# Interface substitutions in an antibody Fv directed at an archaeal RidA family protein

The starting design is an antibody Fv modelled against a RidA family protein from Archaea.

Target: MKGIPELPNHPKPVGPYSHCVVANGLVFISGQAPLRPGAKSGEWAAADIGGQTRQCLRNIQSILEELDLGLRSVVRTTVLLSDPGDFAAMNEAYREFFPEEPPARSTVRLGLELPGLRVSIDAIAVYEPQTEE

Starting design: VH: QVQLVQSGAEVKKPGASVKVSCKASGYTGPRLRINWMRQAPGQGLEWMGWIRRLRGKTKYADKFQGRVTFTLDTSISTAYMELSRLRSDDTAVYYCARGIGPFTLTIGYWGQGTLVTVSS VL: DVVMTQSPLSLPVTLGQPASISCRSSQSVLSESGTAYLHWYLQKPGQSPQLLIYKASNRASGVPDRFSGSGSGTDFTLKISRVEAEDVGVYYCMQNLHHPYTFGQGTKLEIK

The predicted pose of the binder on its target:
């Protein structure tokens, strides 16, 4: 089963993609830039990697909460870093959101370079509705 | 085929409580909500609130806060609405309703309605 | 609370003629995602409400194409291109973007 959940509290995507897609019991969440709600591209929530990492993860959390899920449902993330030297500082902020049983993760180089952008994060979560058998 | 089947009509005295059941067959998902509406005789429709299947989260219209309780028994796919401290102006047909699909909030399947009459 | 105002409240129509019902909301029902959370229901005599149009302009399954919906933001219209006897009943608009969800007062359509 594949579907695009209604997310009335989230603005339309800025391109030809969905904020999330549900398929086969999984939620696929598009890469989140470190933008506060309503901010324009380039208006990153912070200049530093820690602040940007937190905002990416808050955006993932916001999408999950509208689906009545939480970060505990996340099983995979991909962290895209502009500068490999940010790895340790990114991990410090990231740990705040996944203190126990963290998801599987890839950390890769962010190839799409925009001024000031240091990180983008996507996620896959489990969509586990209770069965009524 | 999605079907919502409600319990039968009830006659109550002022001050009593009523509990209406709604058996909802069909698919399941965390966004599944059972909405409750009512319609007084000769009047329009009024939303009372919803209960969400996942973790039983509820939302009540302020007008009913403190008098209405929604519950859900997922083992038998049945939602309940209990309205307490009944008054004569609670006389109405009570409806349960649910969404047309797992990924939308659009309400489209309604129960047959349950007449609750509150008379002294 | 978002107030939904329908016009007219009583709508006598000659069989085979068009009909139009207006619904105005006191606040926008256009979501951040760009979707209008405005829906139309028909309650035939003695029956539960049935969904006709959802998200302003989408016909529900099994609804004849003589029914259409339009509008955005705060002003919405339901049109019936050619009224048939089976269309008799009370029509309600409803919004489910803002809590509490609210209905219009209803428009009673009758064949004159």
């Amino acid at each position: 089963m594949k579907g695009i959940p209604e997310l009335p509290n989230h603005p339309k995507p800025v391109g030809p993609y969905s904020h999330c897609v549900v398929a086969n019991g999984l939620v696929f969440i598009s890469g989140q830039a470190p933008l506060r709600p309503g901010a324009k591209s380039g208006e990153w929530a912070a200049a530093d990697i820690g602040g940007q990492t937190r905002q990416c993860l808050r955006n993932i959390q916001s999408i999950l909460e509208e689906l009545d899920l939480g970060l505990r449902s996340v099983v995979r993330t991909t962290v895209l870093l502009s500068d490999p030297g940010d790895f340790a500082a990114m991990n410090e902020a990231y740990r705040e959101f996944f203190p126990e049983e963290p998801p599987a993760r890839s950390t890769v180089r962010l190839g799409l370079e925009l001024p000031g952008l240091r990180v983008s994060i996507d996620a896959i979560a489990v969509y586990e509705p209770q069965t009524e058998e | 085929q999605v079907q919502l089947v409600q319990s039968g009509a009830e006659v109550k005295k002022p001050g009593a409580s009523v509990k209406v059941s709604c058996k909802a067959s069909g698919y399941t998902g965390p966004r599944l909500r059972i909405n409750w509406m009512r319609q007084a005789p000769g009047q329009g429709l009024e939303w009372m609130g919803w209960i969400r299947r996942l973790r039983g989260k509820t939302k009540y219209a302020d007008k009913f806060q403190g008098r209405v309780t929604f519950t859900l028994d997922t083992s038998i796919s049945t939602a309940y609405m209990e309205l307490s401290r009944l008054r004569s102006d609670d006389t109405a047909v009570y409806y349960c309703a649910r969404g047309i699909g797992p990924f939308t909030l659009t309400i489209g399947y309604w129960g047959q309605g349950t007449l609750v009459t509150v008379s002294s | 609370d978002v107030v939904m105002t329908q016009s007219p409240l009583s709508l006598p129509v000659t069989l085979g003629q068009p009909a139009s019902i207006s619904c105005r909301s006191s606040q926008s029902v256009l979501s951040e995602s760009g979707t209008a959370y405005l829906h139309w229901y028909l309650q035939k005599p003695g029956q539960s409400p049935q969904l006709l149009i959802y998200k302003a302009s989408n016909r529900a399954s099994g609804v004849p194409d003589r029914f259409s919906g339009s509008g955005s933001g705060t002003d919405f219209t339901l049109k019936i291109s050619r009224v048939e006897a089976e269309d008799v009943g009370v029509y309600y608009c409803m919004q489910n973007l803002h809590h509490p969800y609210t209905f219009g007062q209803g428009t009673k359509l009758e064949i004159k």

Binder residues carry H: (heavy chain) or L: (light chain), target residues have no prefix, and numbering is sequential along each chain. All structures and binding outcomes are computational predictions, and none has been measured.

The Fv sits mainly on the target's N-terminal loop. There, E6 forms hydrogen bonds with H:T104, L:Y37 and the H:L105 backbone, and a salt bridge with L:K55. H:F103 lies against M1, G3, P5 and V22, while CDR-L1 follows P8 to H10. Elsewhere, H:P30 meets Y127 and P129, and H:R52 pairs with D68. Each mutant is built on and compared with the template, the best design so far.

## H:F103Y/L:E32K

H:F103Y/L:E32K is predicted to weaken binding sharply. It adds a hydroxyl to the ring beside nonpolar P5 and V22 and reverses a charge beside N9 and H10. Either could be unfavorable, but the mutant has no reliable pose to show which.

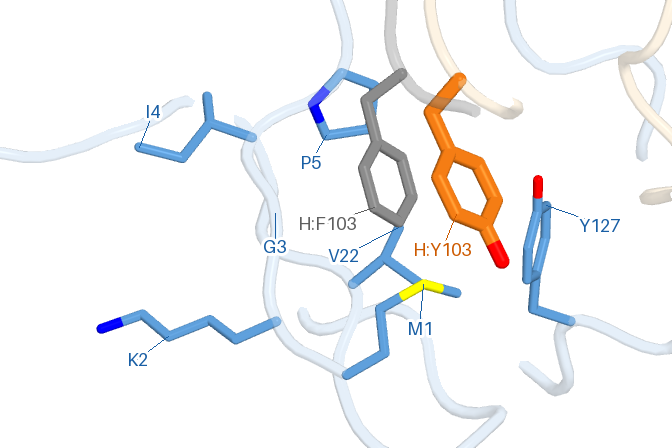
H:F103Y, overlaid on the template's pose near P5, V22 and Y127, with the old side chain gray, the new one orange and target residues blue. Throughout, dashed lines are the polar contacts of just the one model drawn; the text counts only contacts that most of the models share.

## H:T28Y/H:F103L/L:S31V

Predicted binding is much weaker with H:T28Y/H:F103L/L:S31V. In the template, H:T28 makes no stable contact, H:F103 covers P5 and V22, and L:S31 touches P8. Losing the aromatic ring or crowding P8 might be responsible, although the mutant cannot be placed with confidence.

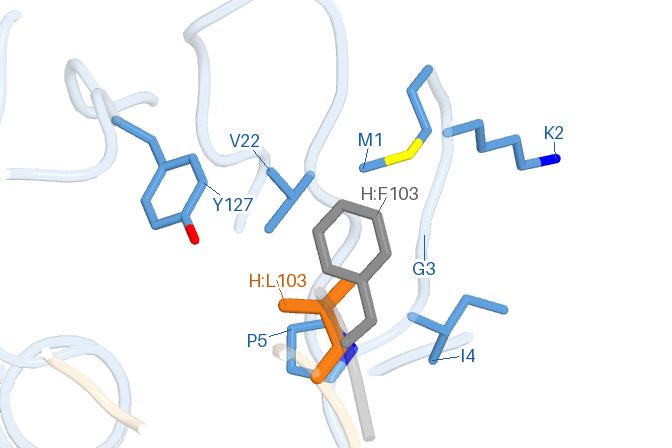
H:F103L beside M1, G3, P5 and V22.

## H:P30I/H:L54I/H:R55G

H:P30I/H:L54I/H:R55G is predicted to weaken binding greatly. The proline contacts Y127 and P129, the leucine rests on D68, and the arginine only grazes D68. Glycine removes a positive charge near that acid and may loosen CDR-H2, but an uncertain pose leaves the cause open.

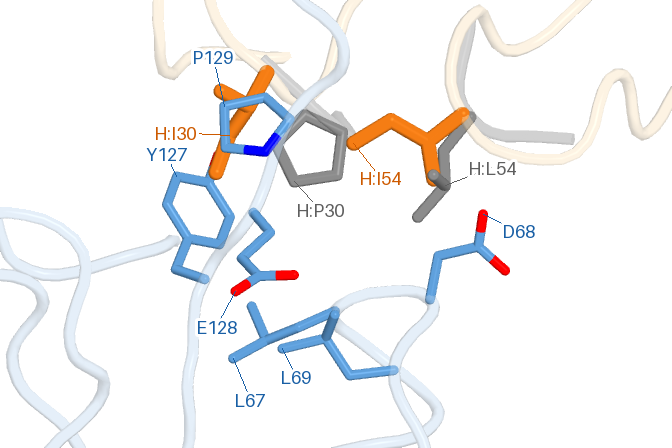
H:P30I/H:L54I, overlaid on the template's pose near D68, Y127 and P129.

## H:P30I/L:S33N

H:P30I/L:S33N is predicted to strengthen binding and becomes the template. The isoleucine keeps Y127 and exchanges P129 for P5, V22 and L67, a hydrophobic patch suited to its branched side chain. L:N33 trades the serine's backbone hydrogen bond with H10 for bonds to the L7 and P8 backbones. H:L54 also gains Y127 and E128. Broader nonpolar contact plausibly helps, though neither substitution is tested alone.

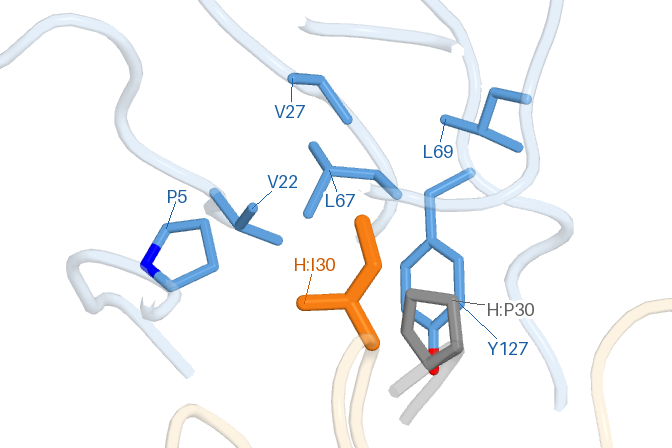
H:P30I among P5, V22, L67 and Y127, with the old binder overlaid on the new pose.

## H:L105N/L:Y37L

With H:L105N/L:Y37L, binding is expected to weaken markedly. Both original residues touch P8 and hydrogen-bond to E6, the leucine through its backbone. No dependable pose emerges, but removing the tyrosine hydroxyl and placing a polar amide by P8 could undermine both interactions.

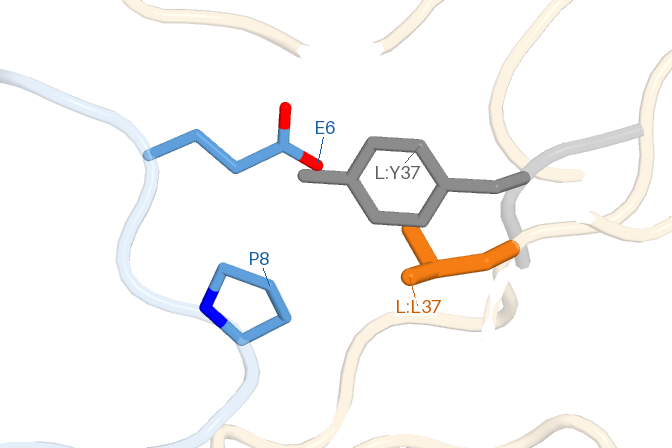
L:Y37L beside E6 and P8.

## H:L54Y/H:T104S/L:S31A

H:L54Y/H:T104S/L:S31A leaves predicted binding about the same and is not retained. H:Y54 adds L69 to its contacts with Y127 and E128, H:S104 preserves the hydrogen bond to E6, and L:A31 still touches P8. Small gains and losses nearby, including H:I30 leaving V22, may cancel.

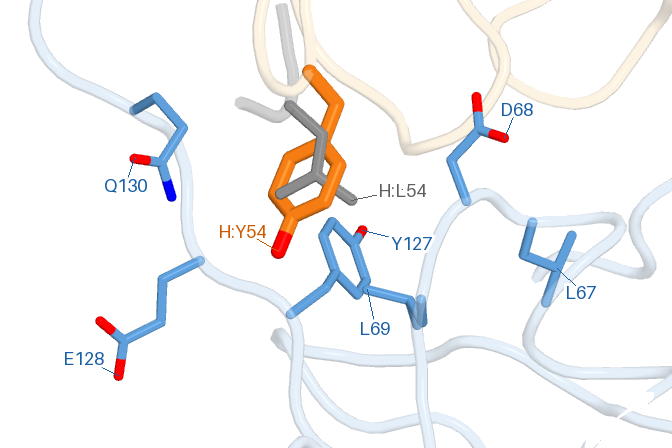
H:L54Y near L69, Y127 and E128.

## H:Y27F/H:P102A

Little change in binding is predicted for H:Y27F/H:P102A, so the template stands. Neither ring at H:27 engages the target steadily. The alanine gives up the proline's contact with M1, which therefore appears dispensable.

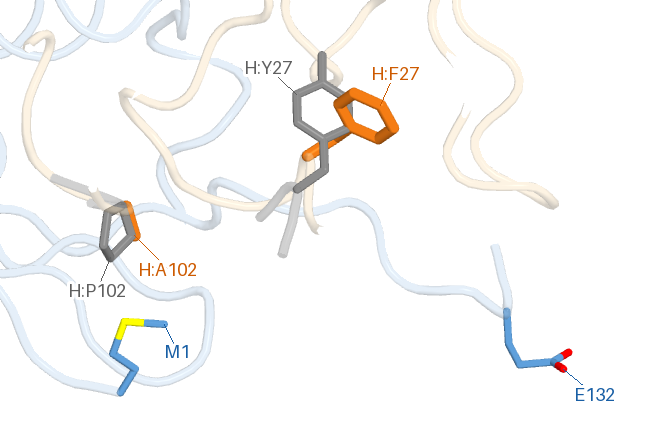
H:Y27F/H:P102A with M1 and E132.

## H:I30V/H:L54I

H:I30V/H:L54I is predicted to leave binding essentially unchanged and is not carried forward. The shorter valine retains L67 and Y127 but loses P5 and V22, while H:I54 retains Y127 but loses E128. Both sites seem to tolerate a similar aliphatic residue here.

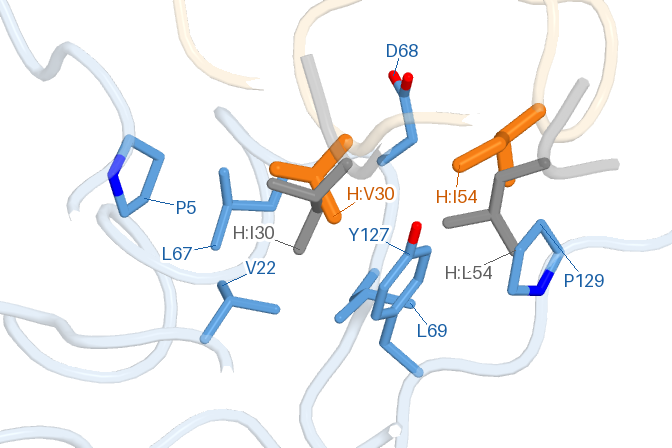
H:I30V/H:L54I near P5, V22, L67 and Y127.

## H:I30V/H:R55S/L:Y37K

H:I30V/H:R55S/L:Y37K is predicted to weaken binding severely. It removes the arginine that pairs with E128 and the tyrosine that holds E6 and P8, and its own pose is unreliable. Because the preceding mutant tolerates H:I30V, the other substitutions are the likelier causes.

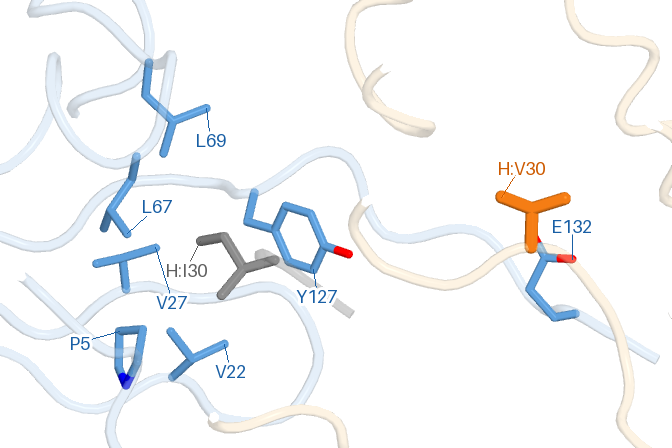
H:I30V, overlaid on the template's pose near P5, V22, L67 and Y127.

## H:Y27I/L:S31A/L:E32L

Binding is predicted to strengthen with H:Y27I/L:S31A/L:E32L, which becomes the template. H:I27, like the tyrosine, has no stable contact, and L:A31 keeps P8. L:L32 preserves the backbone hydrogen bond to P8 and contact with N9 but loses H10, while L:N33 gains packing against L7. A less polar CDR-L1 may suit this proline-rich stretch, although the contacts do not clearly explain the gain.

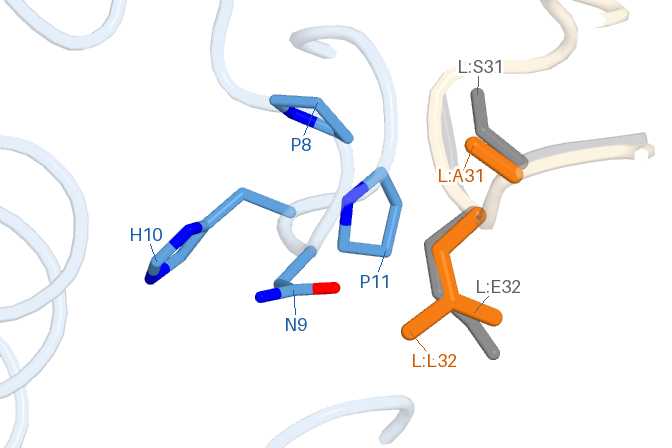
L:S31A/L:E32L along P8, N9, H10 and P11.

## H:R53T/L:N33V

H:R53T/L:N33V is expected to weaken binding substantially. The threonine loses only a marginal contact with T131. The valine gives up L7 but hydrogen-bonds through its backbone to P8 and H10. Farther away, H:I30 loses V22, L67 and Y127, suggesting that a shift across the hydrophobic patch matters more than the local changes.

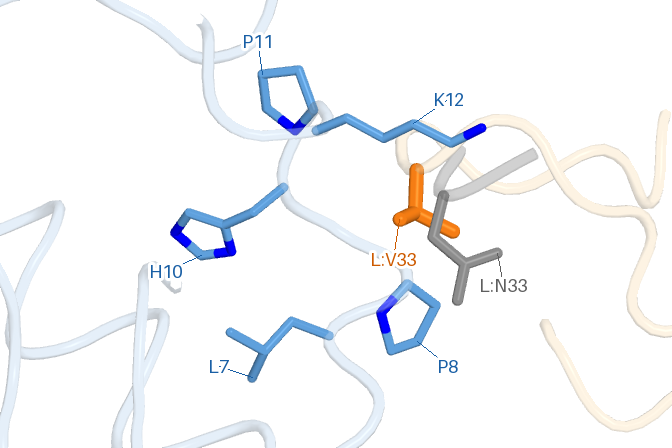
L:N33V beside L7, P8 and H10.

## H:R52Y/H:R53N

H:R52Y/H:R53N is predicted to strengthen binding and is adopted as the template. H:R52 forms a salt bridge with D68 and a hydrogen bond to the L67 backbone. The tyrosine instead lies across E66, L67 and D68 and bonds to the E66 backbone. H:N53 makes no stable contact, but H:R55 gains a backbone hydrogen bond to D68. A closer CDR-H2 fit at this helix end may outweigh both the lost salt bridge and the withdrawal of H:I30 from V22 and L67.

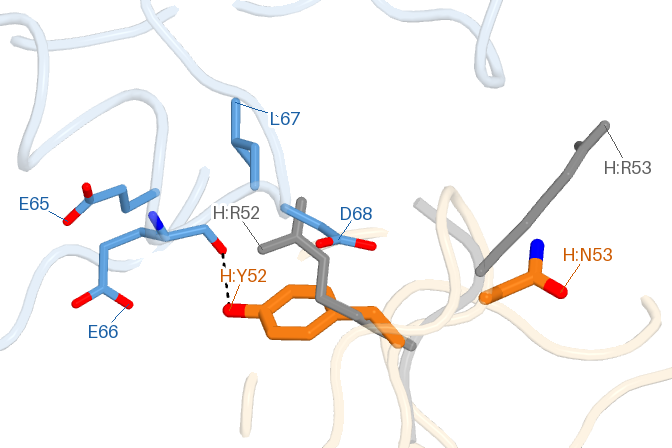
H:R52Y/H:R53N near E66, L67 and D68, with the old binder overlaid on the new pose.

## H:Y52K/H:T104Y

Far weaker binding is predicted for H:Y52K/H:T104Y. Despite its complementary charge, the lysine keeps only D68 of the surface that H:Y52 covers. H:Y104 loses the threonine's hydrogen bond and scarcely contacts E6, perhaps because the ring carries its hydroxyl too far out.

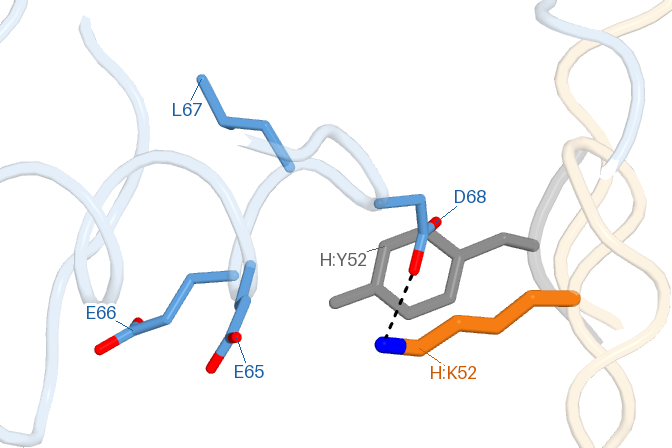
H:Y52K beside E66, L67 and D68.

## H:L54I/L:Y37P/L:L97G

H:L54I/L:Y37P/L:L97G is predicted to weaken binding considerably. The proline abolishes the tyrosine's interactions with E6 and P8, and the glycine loses a glancing contact with P8. H:I54 keeps P129 but leaves L69, Y127 and E128, and H:R55 loses hydrogen bonds to S73 and E128. Losses on both chains probably contribute.

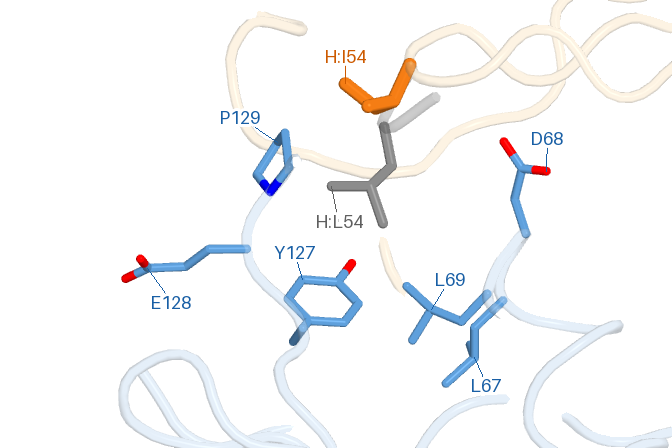
H:L54I near L69, Y127, E128 and P129.

## H:L54R/H:F103Y/H:T104K

H:L54R/H:F103Y/H:T104K greatly weakens predicted binding. The arginine retains only P129 from the leucine's largely nonpolar site, and H:Y103 loses L67. H:K104 still touches E6 but hydrogen-bonds to the I4 backbone instead, while H:Y52 leaves E66. Long charged side chains may fit poorly at these sites, even with acids nearby.

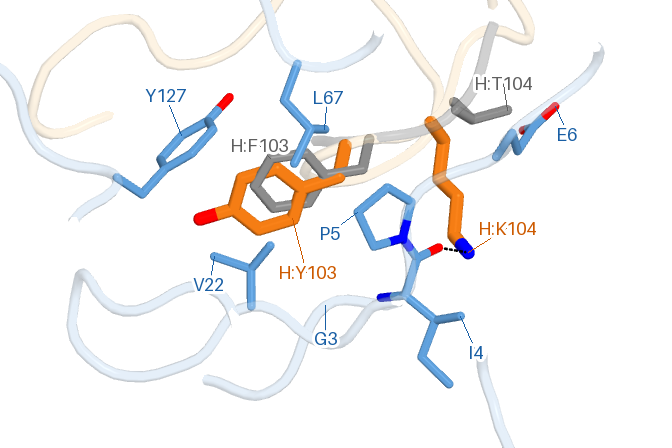
H:F103Y/H:T104K near I4, P5, E6, V22 and L67.

## H:L32H/H:F103V

For H:L32H/H:F103V, binding is predicted to weaken steeply. Both original residues contact L67, and neither replacement does, although the valine keeps G3, P5, V22 and Y127 and adds I4. H:Y52 also loses L67, so reduced hydrophobic cover of that leucine is a plausible cause.

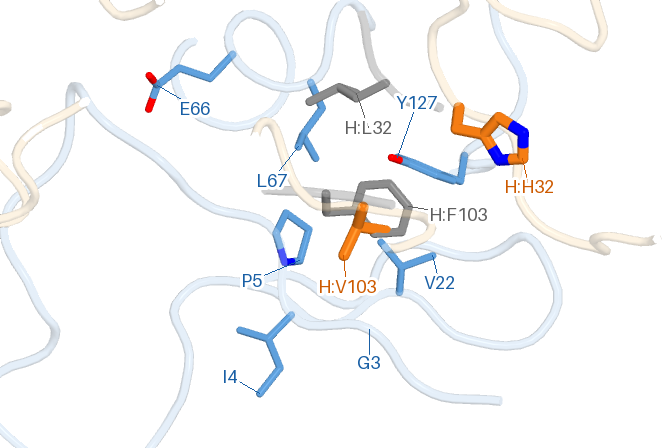
H:L32H/H:F103V near P5, V22, L67 and Y127.

## H:Y27I/H:P30I/H:R52Y/H:R53N/L:S31A/L:E32L/L:S33N

The best design overall carries these substitutions. Its interface is modelled with confidence, and it is predicted to bind far more strongly than the starting Fv.

Final design: VH: QVQLVQSGAEVKKPGASVKVSCKASGITGIRLRINWMRQAPGQGLEWMGWIYNLRGKTKYADKFQGRVTFTLDTSISTAYMELSRLRSDDTAVYYCARGIGPFTLTIGYWGQGTLVTVSS VL: DVVMTQSPLSLPVTLGQPASISCRSSQSVLALNGTAYLHWYLQKPGQSPQLLIYKASNRASGVPDRFSGSGSGTDFTLKISRVEAEDVGVYYCMQNLHHPYTFGQGTKLEIK

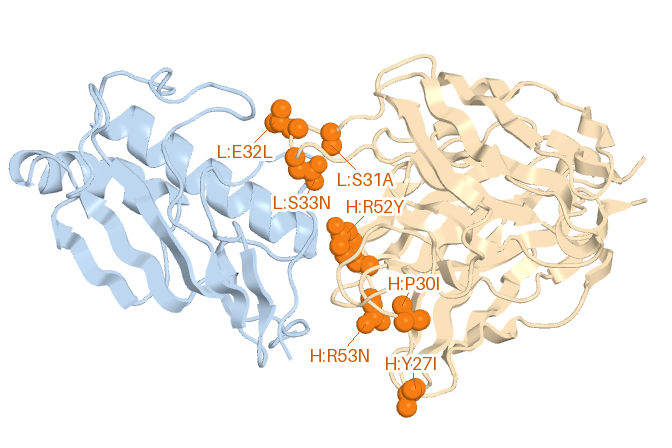
The final complex, with the target pale blue, the binder pale orange and side chains that differ from the start as orange spheres.

The predictions favor a binder that surrounds E6 with polar partners: a small hydroxyl residue at H:104, tyrosine at L:37, lysine at L:55 and the H:L105 backbone. Along L7 to H10, they favor backbone hydrogen bonding and uncharged side chains, here L:A31, L:L32 and L:N33.

The nonpolar surface formed by P5, V22, L67, L69 and Y127 is best served by phenylalanine at H:103, leucine at H:32 and a hydrophobic residue at H:54. Around E66 and D68, the favored arrangement combines tyrosine at H:52, a salt bridge from H:R33 and CDR-H2 backbone hydrogen bonds, with H:R55 reaching S73 and E128.

The predictions disfavor replacing H:F103, H:R55 or L:Y37, putting bulky residues at H:104, and adding positive charge at the expense of fit. Each of these changes appears only alongside others, so their individual costs remain inferred.